# Tuning a minibinder against a Miscanthus PLAT domain-containing protein

The target is a PLAT domain-containing protein from Miscanthus.

Target sequence: MTTSSSEARQRRLDGNDLAAAANNITTTTTTSANSICTYVIVVKSGSMQAAGTDARISVKFQAPVGRGALDIPDLEFWTRNNADPFERGSVDIFYGGNATCFDACRMRLESDGTGPYPGWYVESVFIQAIADSWMDEYSNLLEVNQWLAVDEPPYQLFAERDVCNPTRTGTGSGAGAAVMQWTAGRR

Starting minibinder: RREEALKRFLEKLSEKSGRPFKISSVEEVSFDSPKFKDYIALAVELYDKKGKTPLPALLFIKKQ

The two are predicted to dock like this:
């Protein structure tokens, strides 16, 4: 797949318009303009009274360093499994955002607080980048457990979460990573 | 194979989050999208030892 029918979007995420060798893809040394992912986002809403919302939900994801961003001004515009998302207790699956592949581990989730059911309790957000080449290292599960509402604590219409793991960059403790998978050890 | 993909998925996600996740349920789901016609989609619920609420995730496995 050297040519993509959805080529129109890839340039905006890199910020540079480099036309040289535009139809070639070089994986490990490739500029981010040549790596395109479809993103899948799974959102779980709380099951308590009034947890669902009709407000407009937007979300932005960012990479841990310097590049890669996904800005979704209205998540409902993405292809989704549920026609009426963000109902009380629902698990909603969204996919779209053909954009440069990146580790979407930093998130800002927002509600515009509008409509007859303006408050929203969100339990979690999962995001995965899916490429033609397998890139499952870019899965992130962001636990939120927060109201986005003006009348419920913490009285704010946004949540920010950062699950970018800095221990990958210099912990020096390789044994800890293997042990943590199956032990009840303290963090 | 499905089991191996789930194990790898769990390992990577647990390591990334620093939480010892376990899978509490797995269910195959269908997607009505041409983009995923070459994939099997698994709805996965995760929890850790301290967590009470299952955390939903999705894993795509390439057919073949």
């Amino acid at each position: 797949m050297t040519t993509s029918s959805s080529e129109a979007r890839q340039r905006r995420l890199d910020g540079n318009d480099l036309a040289a060798a535009a139809n070639n893809i070089t994986t490990t040394t490739t500029t981010s303009a040549n790596s395109i992912c479809t993103y899948v986002i799974v959102v779980k809403s709380g099951s308590m009274q009034a947890a669902g919302t009709d407000a407009r939900i937007s979300v932005k994801f960012q990479a841990p360093v310097g590049r890669g961003a996904l800005d979704i001004p209205d998540l409902e515009f993405w292809t989704r499994n549920n026609a009426d998302p963000f109902e009380r207790g629902s698990v909603d699956i969204f996919y779209g955002g053909n954009a440069t592949c990146f580790d979407a581990c930093r998130m800002r989730l927002e509600s515009d607080g509008t409509g007859p059911y303006p408050g929203w309790y969100v339990e979690s957000v999962f995001i995965q980048a899916i490429a033609d080449s397998w890139m499952d290292e870019y899965s992130n599960l962001l636990e939120v457990n927060q109201w986005l509402a003006v009348d419920e604590p913490p009285y704010q219409l946004f949540a920010e979460r950062d699950v970018c793991n800095p221990t990958r960059t210099g912990t020096g403790s390789g044994a800890g990573a293997a042990v943590m998978q199956w032990t009840a050890g303290r963090r | 194979r499905r089991e191996e993909a789930l194990k790898r998925f769990l390992e990577k996600l647990s390591e990334k989050s620093g939480r010892p996740f376990k899978i509490s349920s797995v269910e195959e789901v269908s997607f009505d999208s041409p983009k995923f016609k070459d994939y099997i989609a698994l709805a996965v619920e995760l929890y850790d030892k301290k967590g009470k609420t299952p955390l939903p995730a999705l894993l795509f496995i390439k057919k073949q």

Every structure and binding effect described here is predicted by computation, and none has been measured in a laboratory.

## The first helix and the strands

Step 1: What does K12A+Y39W do in the binder's first helix and second strand?

Prediction: The pair scores about level with the start, which remains the working design. Binder K12 lies against target D136 and E137, while alanine finds no lasting partner. W39 settles against target I130 and A131, which tyrosine only grazed. As the binder shifts, its K62 gains a hydrogen bond to the backbone of target D132, and its K35 loses one to target N98. These changes may simply cancel.

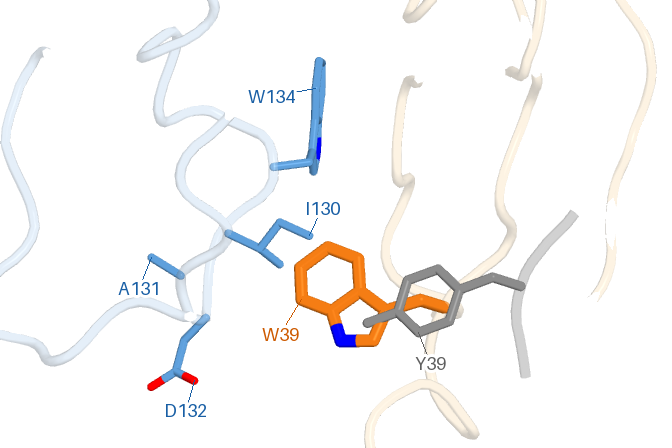
Y39W beside target I130, A131, D132 and W134, with the old side chain in gray, the new one in orange and target residues in blue. These views use one predicted model apiece and draw its polar contacts as dashes; only those that persist from model to model count as bonds in the text.

Step 2: How does L58F fare in the third strand?

Prediction: It is expected to reduce affinity and is dropped. Leucine touches target I93, while phenylalanine also reaches V40, V42 and F126. An aromatic ring looks well suited to this hydrophobic patch, so the contacts alone do not explain the loss.

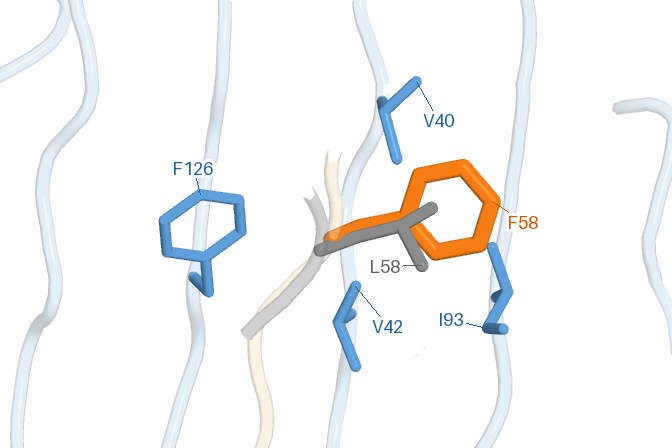
L58F with target V40, V42, I93 and F126.

Step 3: What comes of K12R+S17H, both in the first helix?

Prediction: The pair is predicted to boost binding and enters the working design. Where lysine rested against target D136 and E137, R12 forms a salt bridge with E137. Binder S17 had no steady partner, but the larger histidine reaches target N140 and V163 and hydrogen-bonds to the backbone of L141. The pose moves, and binder L13 leaves target N140. Either the charge pairing or the histidine's reach could account for the gain.

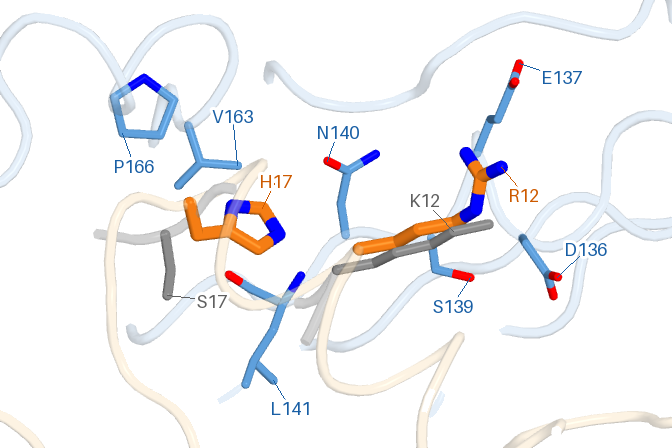
K12R+S17H near target D136, E137, N140, L141 and V163.

## The third strand and its approach

Step 4: What happens with L55V+P56G in the third strand?

Prediction: The variant is far less likely to bind, by the model, and is discarded. In the working design, L55 sits against target L141 and E143, and P56 against target V42, K44 and V91. The variant cannot be placed reliably on the target. Both mutations remove nonpolar surface, and glycine may loosen the strand, but their effects cannot be separated.

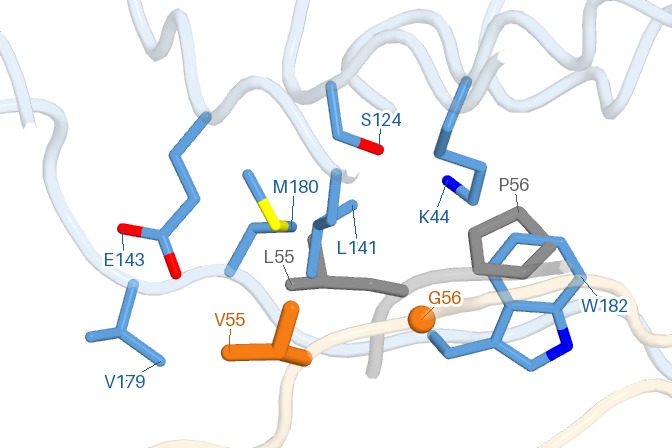
L55V+P56G with target residues including K44, S124, L141 and E143.

Step 5: How does L58F behave alongside the helix mutations?

Prediction: It scores below the working design, so leucine stays. The ring again reaches beyond target I93 to V40, V42 and F126. This time the binder shifts: its K35 gains a hydrogen bond to target T38, while its F31 and F36 lose touch with target I93 and V40, respectively. The extra bulk may come at the expense of neighboring contacts.

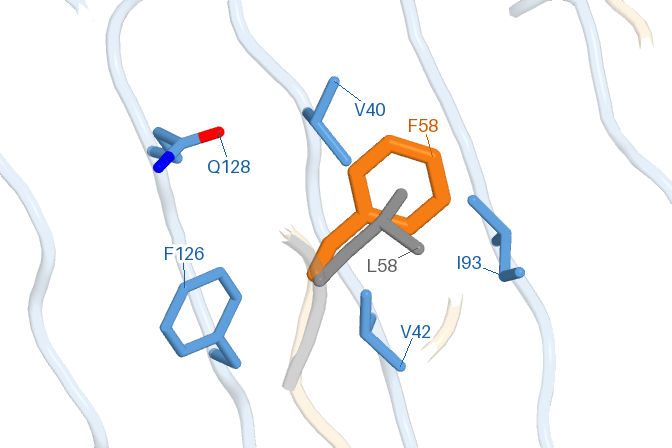
L58F among target V40, V42, I93, F126 and Q128.

Step 6: What does P54T do in the loop leading into the third strand?

Prediction: Modelled binding is essentially unchanged, and the mutation is not kept. Proline only brushes target K44, whereas threonine hydrogen-bonds to it through both backbone and side chain in a shifted pose. Losing proline's rigidity may offset the new bonds.

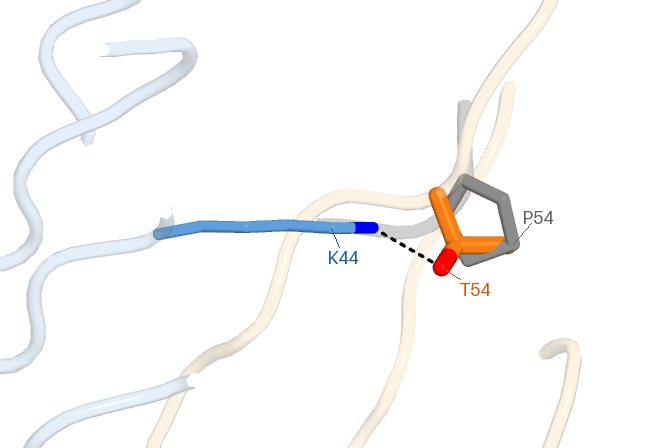
P54T next to target K44.

Step 7: What is the effect of P56A in the third strand?

Prediction: This is a predicted gain, and A56 joins the working design. Alanine gives up proline's contact with target V42, keeps K44 and V91, and adds a backbone hydrogen bond to S124. Unlike proline, it has a backbone NH to donate, which may help the strand fit. As the pose adjusts, binder E45 forms a salt bridge with target K44, and binder L46 and L55 meet target L141 and S124, respectively. Binder F36 leaves target V40.

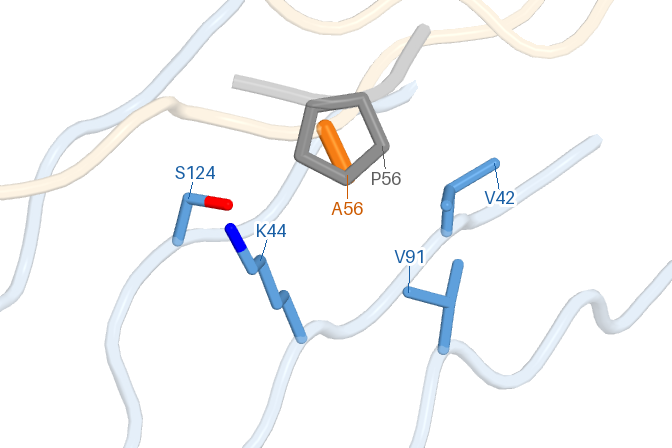
P56A with target V42, K44, V91 and S124.

## The strands and their connecting loops

Step 8: How does S33K+L58F fare, pairing a loop mutation with one in the third strand?

Prediction: The result is a large predicted loss, and neither mutation is kept. Binder S33 rests on target Y95 and hydrogen-bonds to it, while lysine merely grazes target T79. F58 adds target F126 to leucine's V42 and I93. The binder moves, pulling its L46 off target L141 and breaking the bond from its P54 backbone to target K44. This pair alone cannot show which mutation costs more.

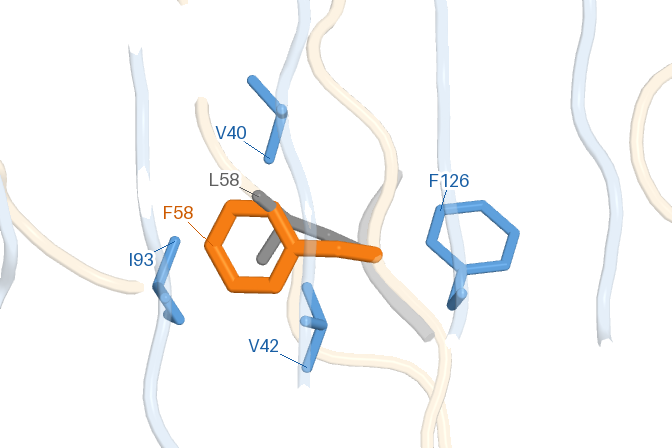
L58F, from S33K+L58F, beside target V40, V42, I93 and F126.

Step 9: What does S24A do in the first strand?

Prediction: Expected affinity stays about the same, and so the working design keeps serine. The pose shifts, but neither side chain holds a steady contact with the target, which probably explains the indifference.

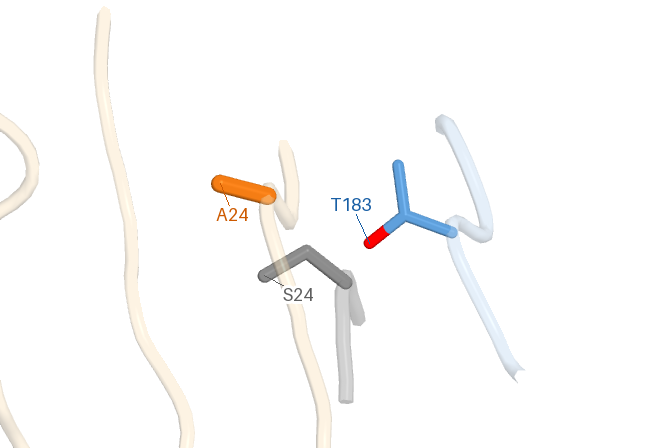
S24A with target T183.

Step 10: What does L58F do alone, now that A56 is in place?

Prediction: It is predicted to diminish binding sharply and is rejected. The ring keeps target V42 and I93 and adds F126, but the binder shifts. Its E45 loses the salt bridge to target K44, and its K35 and L46 come away from target T38 and L141. L58F can therefore produce a large loss without S33K, perhaps because the ring disturbs how the whole binder sits.

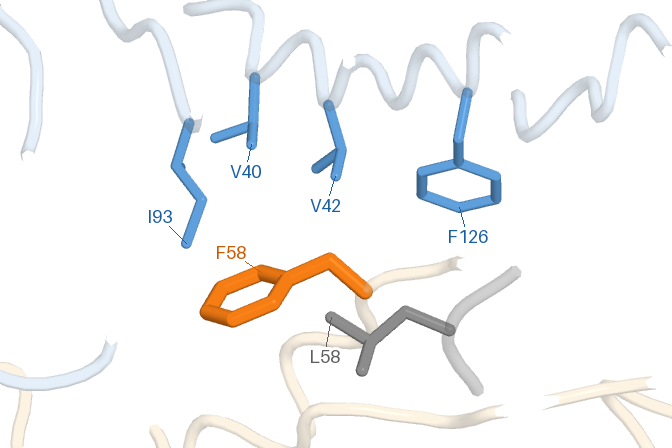
L58F facing target V40, V42, I93 and F126.

Step 11: How does the loop mutation P54T behave with A56 nearby?

Prediction: It scores below the working design and is set aside. By now the backbone of binder P54 already hydrogen-bonds to target K44. Threonine still touches K44 but trades that bond for one to target E123. In the helix, binder L13 gains target L141, but binder K16 loses its salt bridge to target D103, and binder H17 slips off target N140 and V163. A once neutral swap seems to have less to offer in this pose.

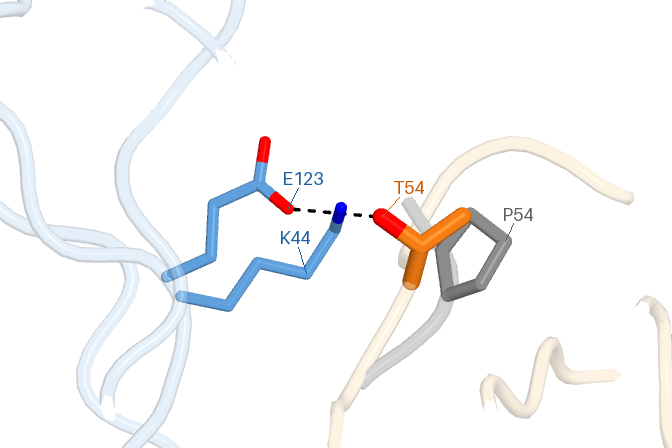
P54T beside target K44 and E123.

Step 12: What comes of changing both loops with S33K+P54T?

Prediction: The pair is expected to reduce affinity and is not adopted. K33 gives up serine's hold on target Y95 and only skims T79. T54 loses the backbone bond to target K44, leaving glancing contacts there and at E123 and S124. Binder K16 gains a hydrogen bond to the target S139 backbone, and binder T53 meets target N145. These apparently fail to compensate, as binder L46 and L58 also lose target L141 and V42.

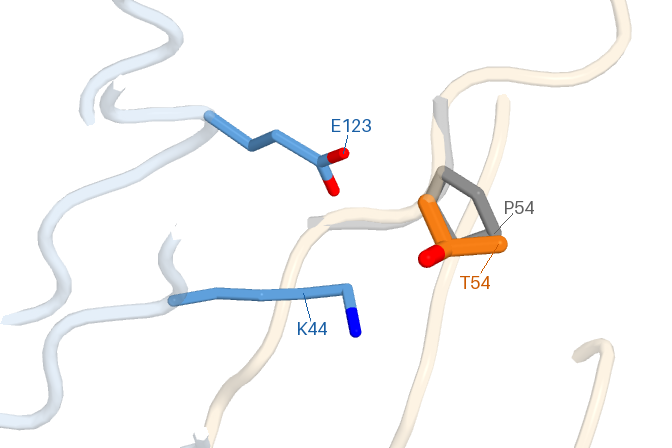
P54T near target K44 and E123, with the old binder laid onto the new pose.

Step 13: What happens with K52I, in the loop before the third strand?

Prediction: Binding becomes far less likely, by the model, so lysine stays. Binder K52 only brushes target E143, yet the isoleucine variant has no dependable placement. So faint a contact does not explain the size of the loss. The positive charge may matter near acidic E143, or a branched hydrophobic residue may suit this loop poorly.

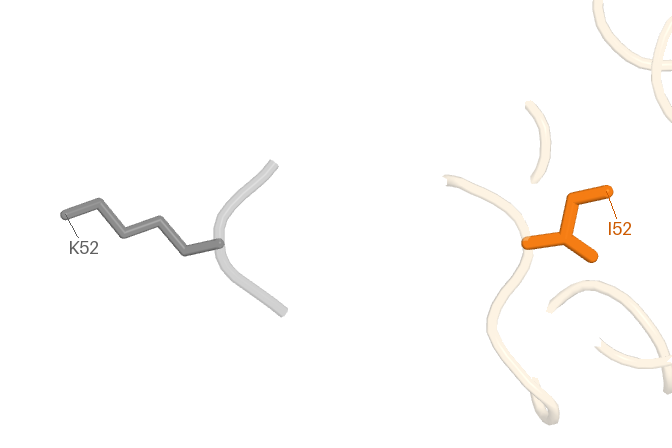
K52I, with the variant laid onto the earlier design's pose and no target residue close enough to draw.

Step 14: How does L55V+L58F fare in the third strand?

Prediction: It scores far below the working design, and both leucines stay. Binder L55 spans target S124, L141 and E143, while the shorter valine keeps only L141. F58 touches target V42 and I93, just as leucine did. In the shifted pose, binder H17, K35 and L46 lose their contacts with target N140, T38 and L141, respectively. Since L58F alone already causes a large loss, valine's share is unknown.

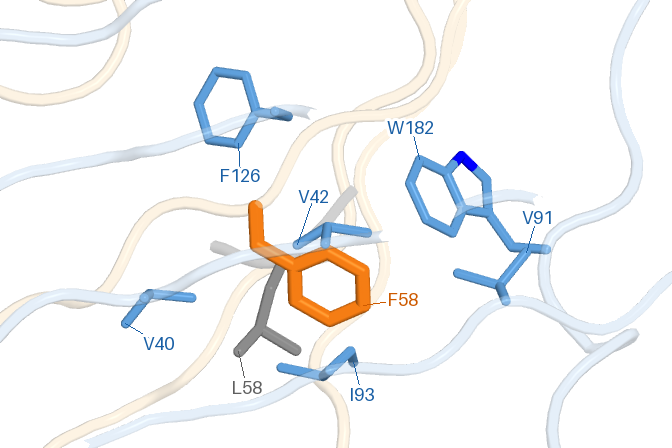
L58F, from L55V+L58F, with target V40, V42, V91, I93, F126 and W182.

## The second strand and its flanking loops

Step 15: What does F31L+Y39R do in the second strand and the loop before it?

Prediction: The pair is expected to enhance affinity and is carried forward. In the loop, L31 keeps phenylalanine's contacts with target I93 and Y95 using a smaller side chain. On the strand, Y39 lay against target M135, while R39 lies against W134, possibly helped by the attraction between a cation and an aromatic ring. Binder D32 and K52 gain backbone hydrogen bonds to target Y95 and E143, and K52 also meets target N145. Binder S33 loses its hydrogen bond to target Y95, and binder L58 leaves target V42. Neither mutation can be credited alone.

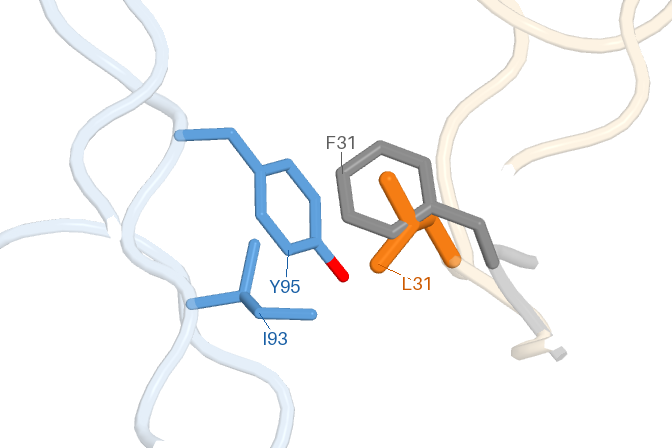
F31L beside target I93 and Y95.

Step 16: What is the effect of R39D+E45Y, both in the second strand?

Prediction: This is a large predicted loss, and the working design stands. Binder R39 had rested on target W134, and binder E45 had paired with target K44, but the variant yields no trustworthy pose. Aspartate shortens one side chain and reverses its charge, while tyrosine removes the charge needed for the salt bridge. Either could be responsible.

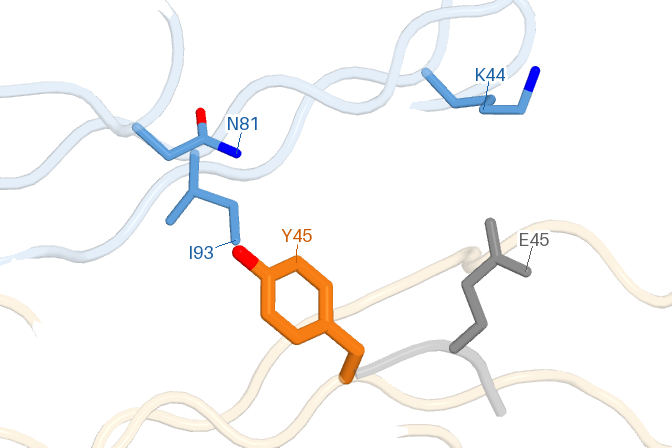
E45Y with target K44, N81 and I93.

Step 17: How does S33K+T53R fare in the loops on either side of that strand?

Prediction: It scores about even with the working design and is not kept. K33 retains serine's contact with target Y95 and adds T38. Binder T53 touches target E123 and hydrogen-bonds to N145, whereas arginine only skims target Y121 and N145. Binder V29 and K35 gain contacts with target I93 and I130. Meanwhile binder L13 and L46 leave target F126 and L141, and the binder's K52 backbone loses its bond to target E143. The trades appear to balance.

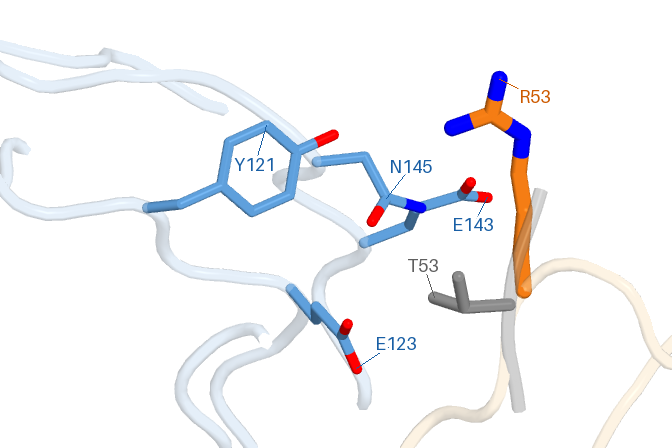
T53R near target Y121, E123, E143 and N145.

## The whole interface

The best design comes from step 15 and carries K12R+S17H+F31L+Y39R+P56A. It scores far above the start, and its interface is predicted with confidence.

Final minibinder: RREEALKRFLERLSEKHGRPFKISSVEEVSLDSPKFKDRIALAVELYDKKGKTPLAALLFIKKQ

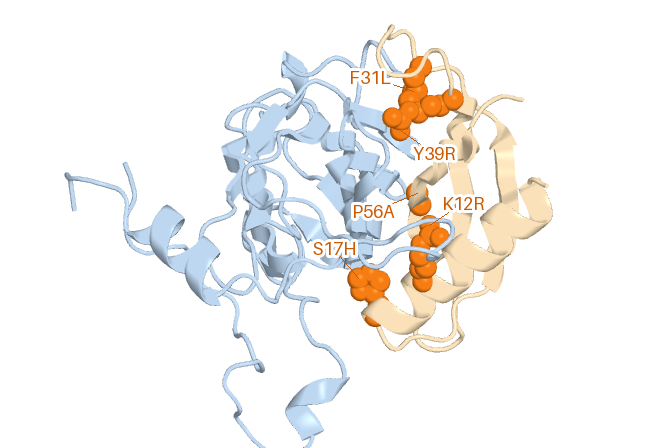
The whole final complex, with the target in pale blue, the binder in pale orange and side chains that differ from the start as orange spheres.

The predictions favor a binder that covers the target's hydrophobic strand residues with nonpolar side chains of fitting size. Binder L31, F36, A57, L58 and F60 lie over target V40, I93, Y95, F126 and I130. Binder F9 and L13 also meet target F126, while binder F21, L46 and L55 gather around target L141. At position 56, alanine is preferred to proline, the only gain traced to a single mutation.

Around that core, the favored design pairs binder K16, R19 and E45 with the opposite charges of target D103, E143 and K44. The backbones of binder D32, K52, P54 and A56 supply hydrogen bonds. Histidine at 17 reaches the target L141 backbone, and arginine at 39 lies on target W134, though each arrived with a second mutation. Binder R12 is retained, but its salt bridge is absent from the final model.

The predictions argue against phenylalanine at 58, isoleucine at 52 and, once A56 is present, threonine at 54. They also disfavor L55V+P56G and R39D+E45Y as pairs. Above all, they favor preserving the fit of the whole binder: a larger side chain can touch more of this target and still lower predicted affinity.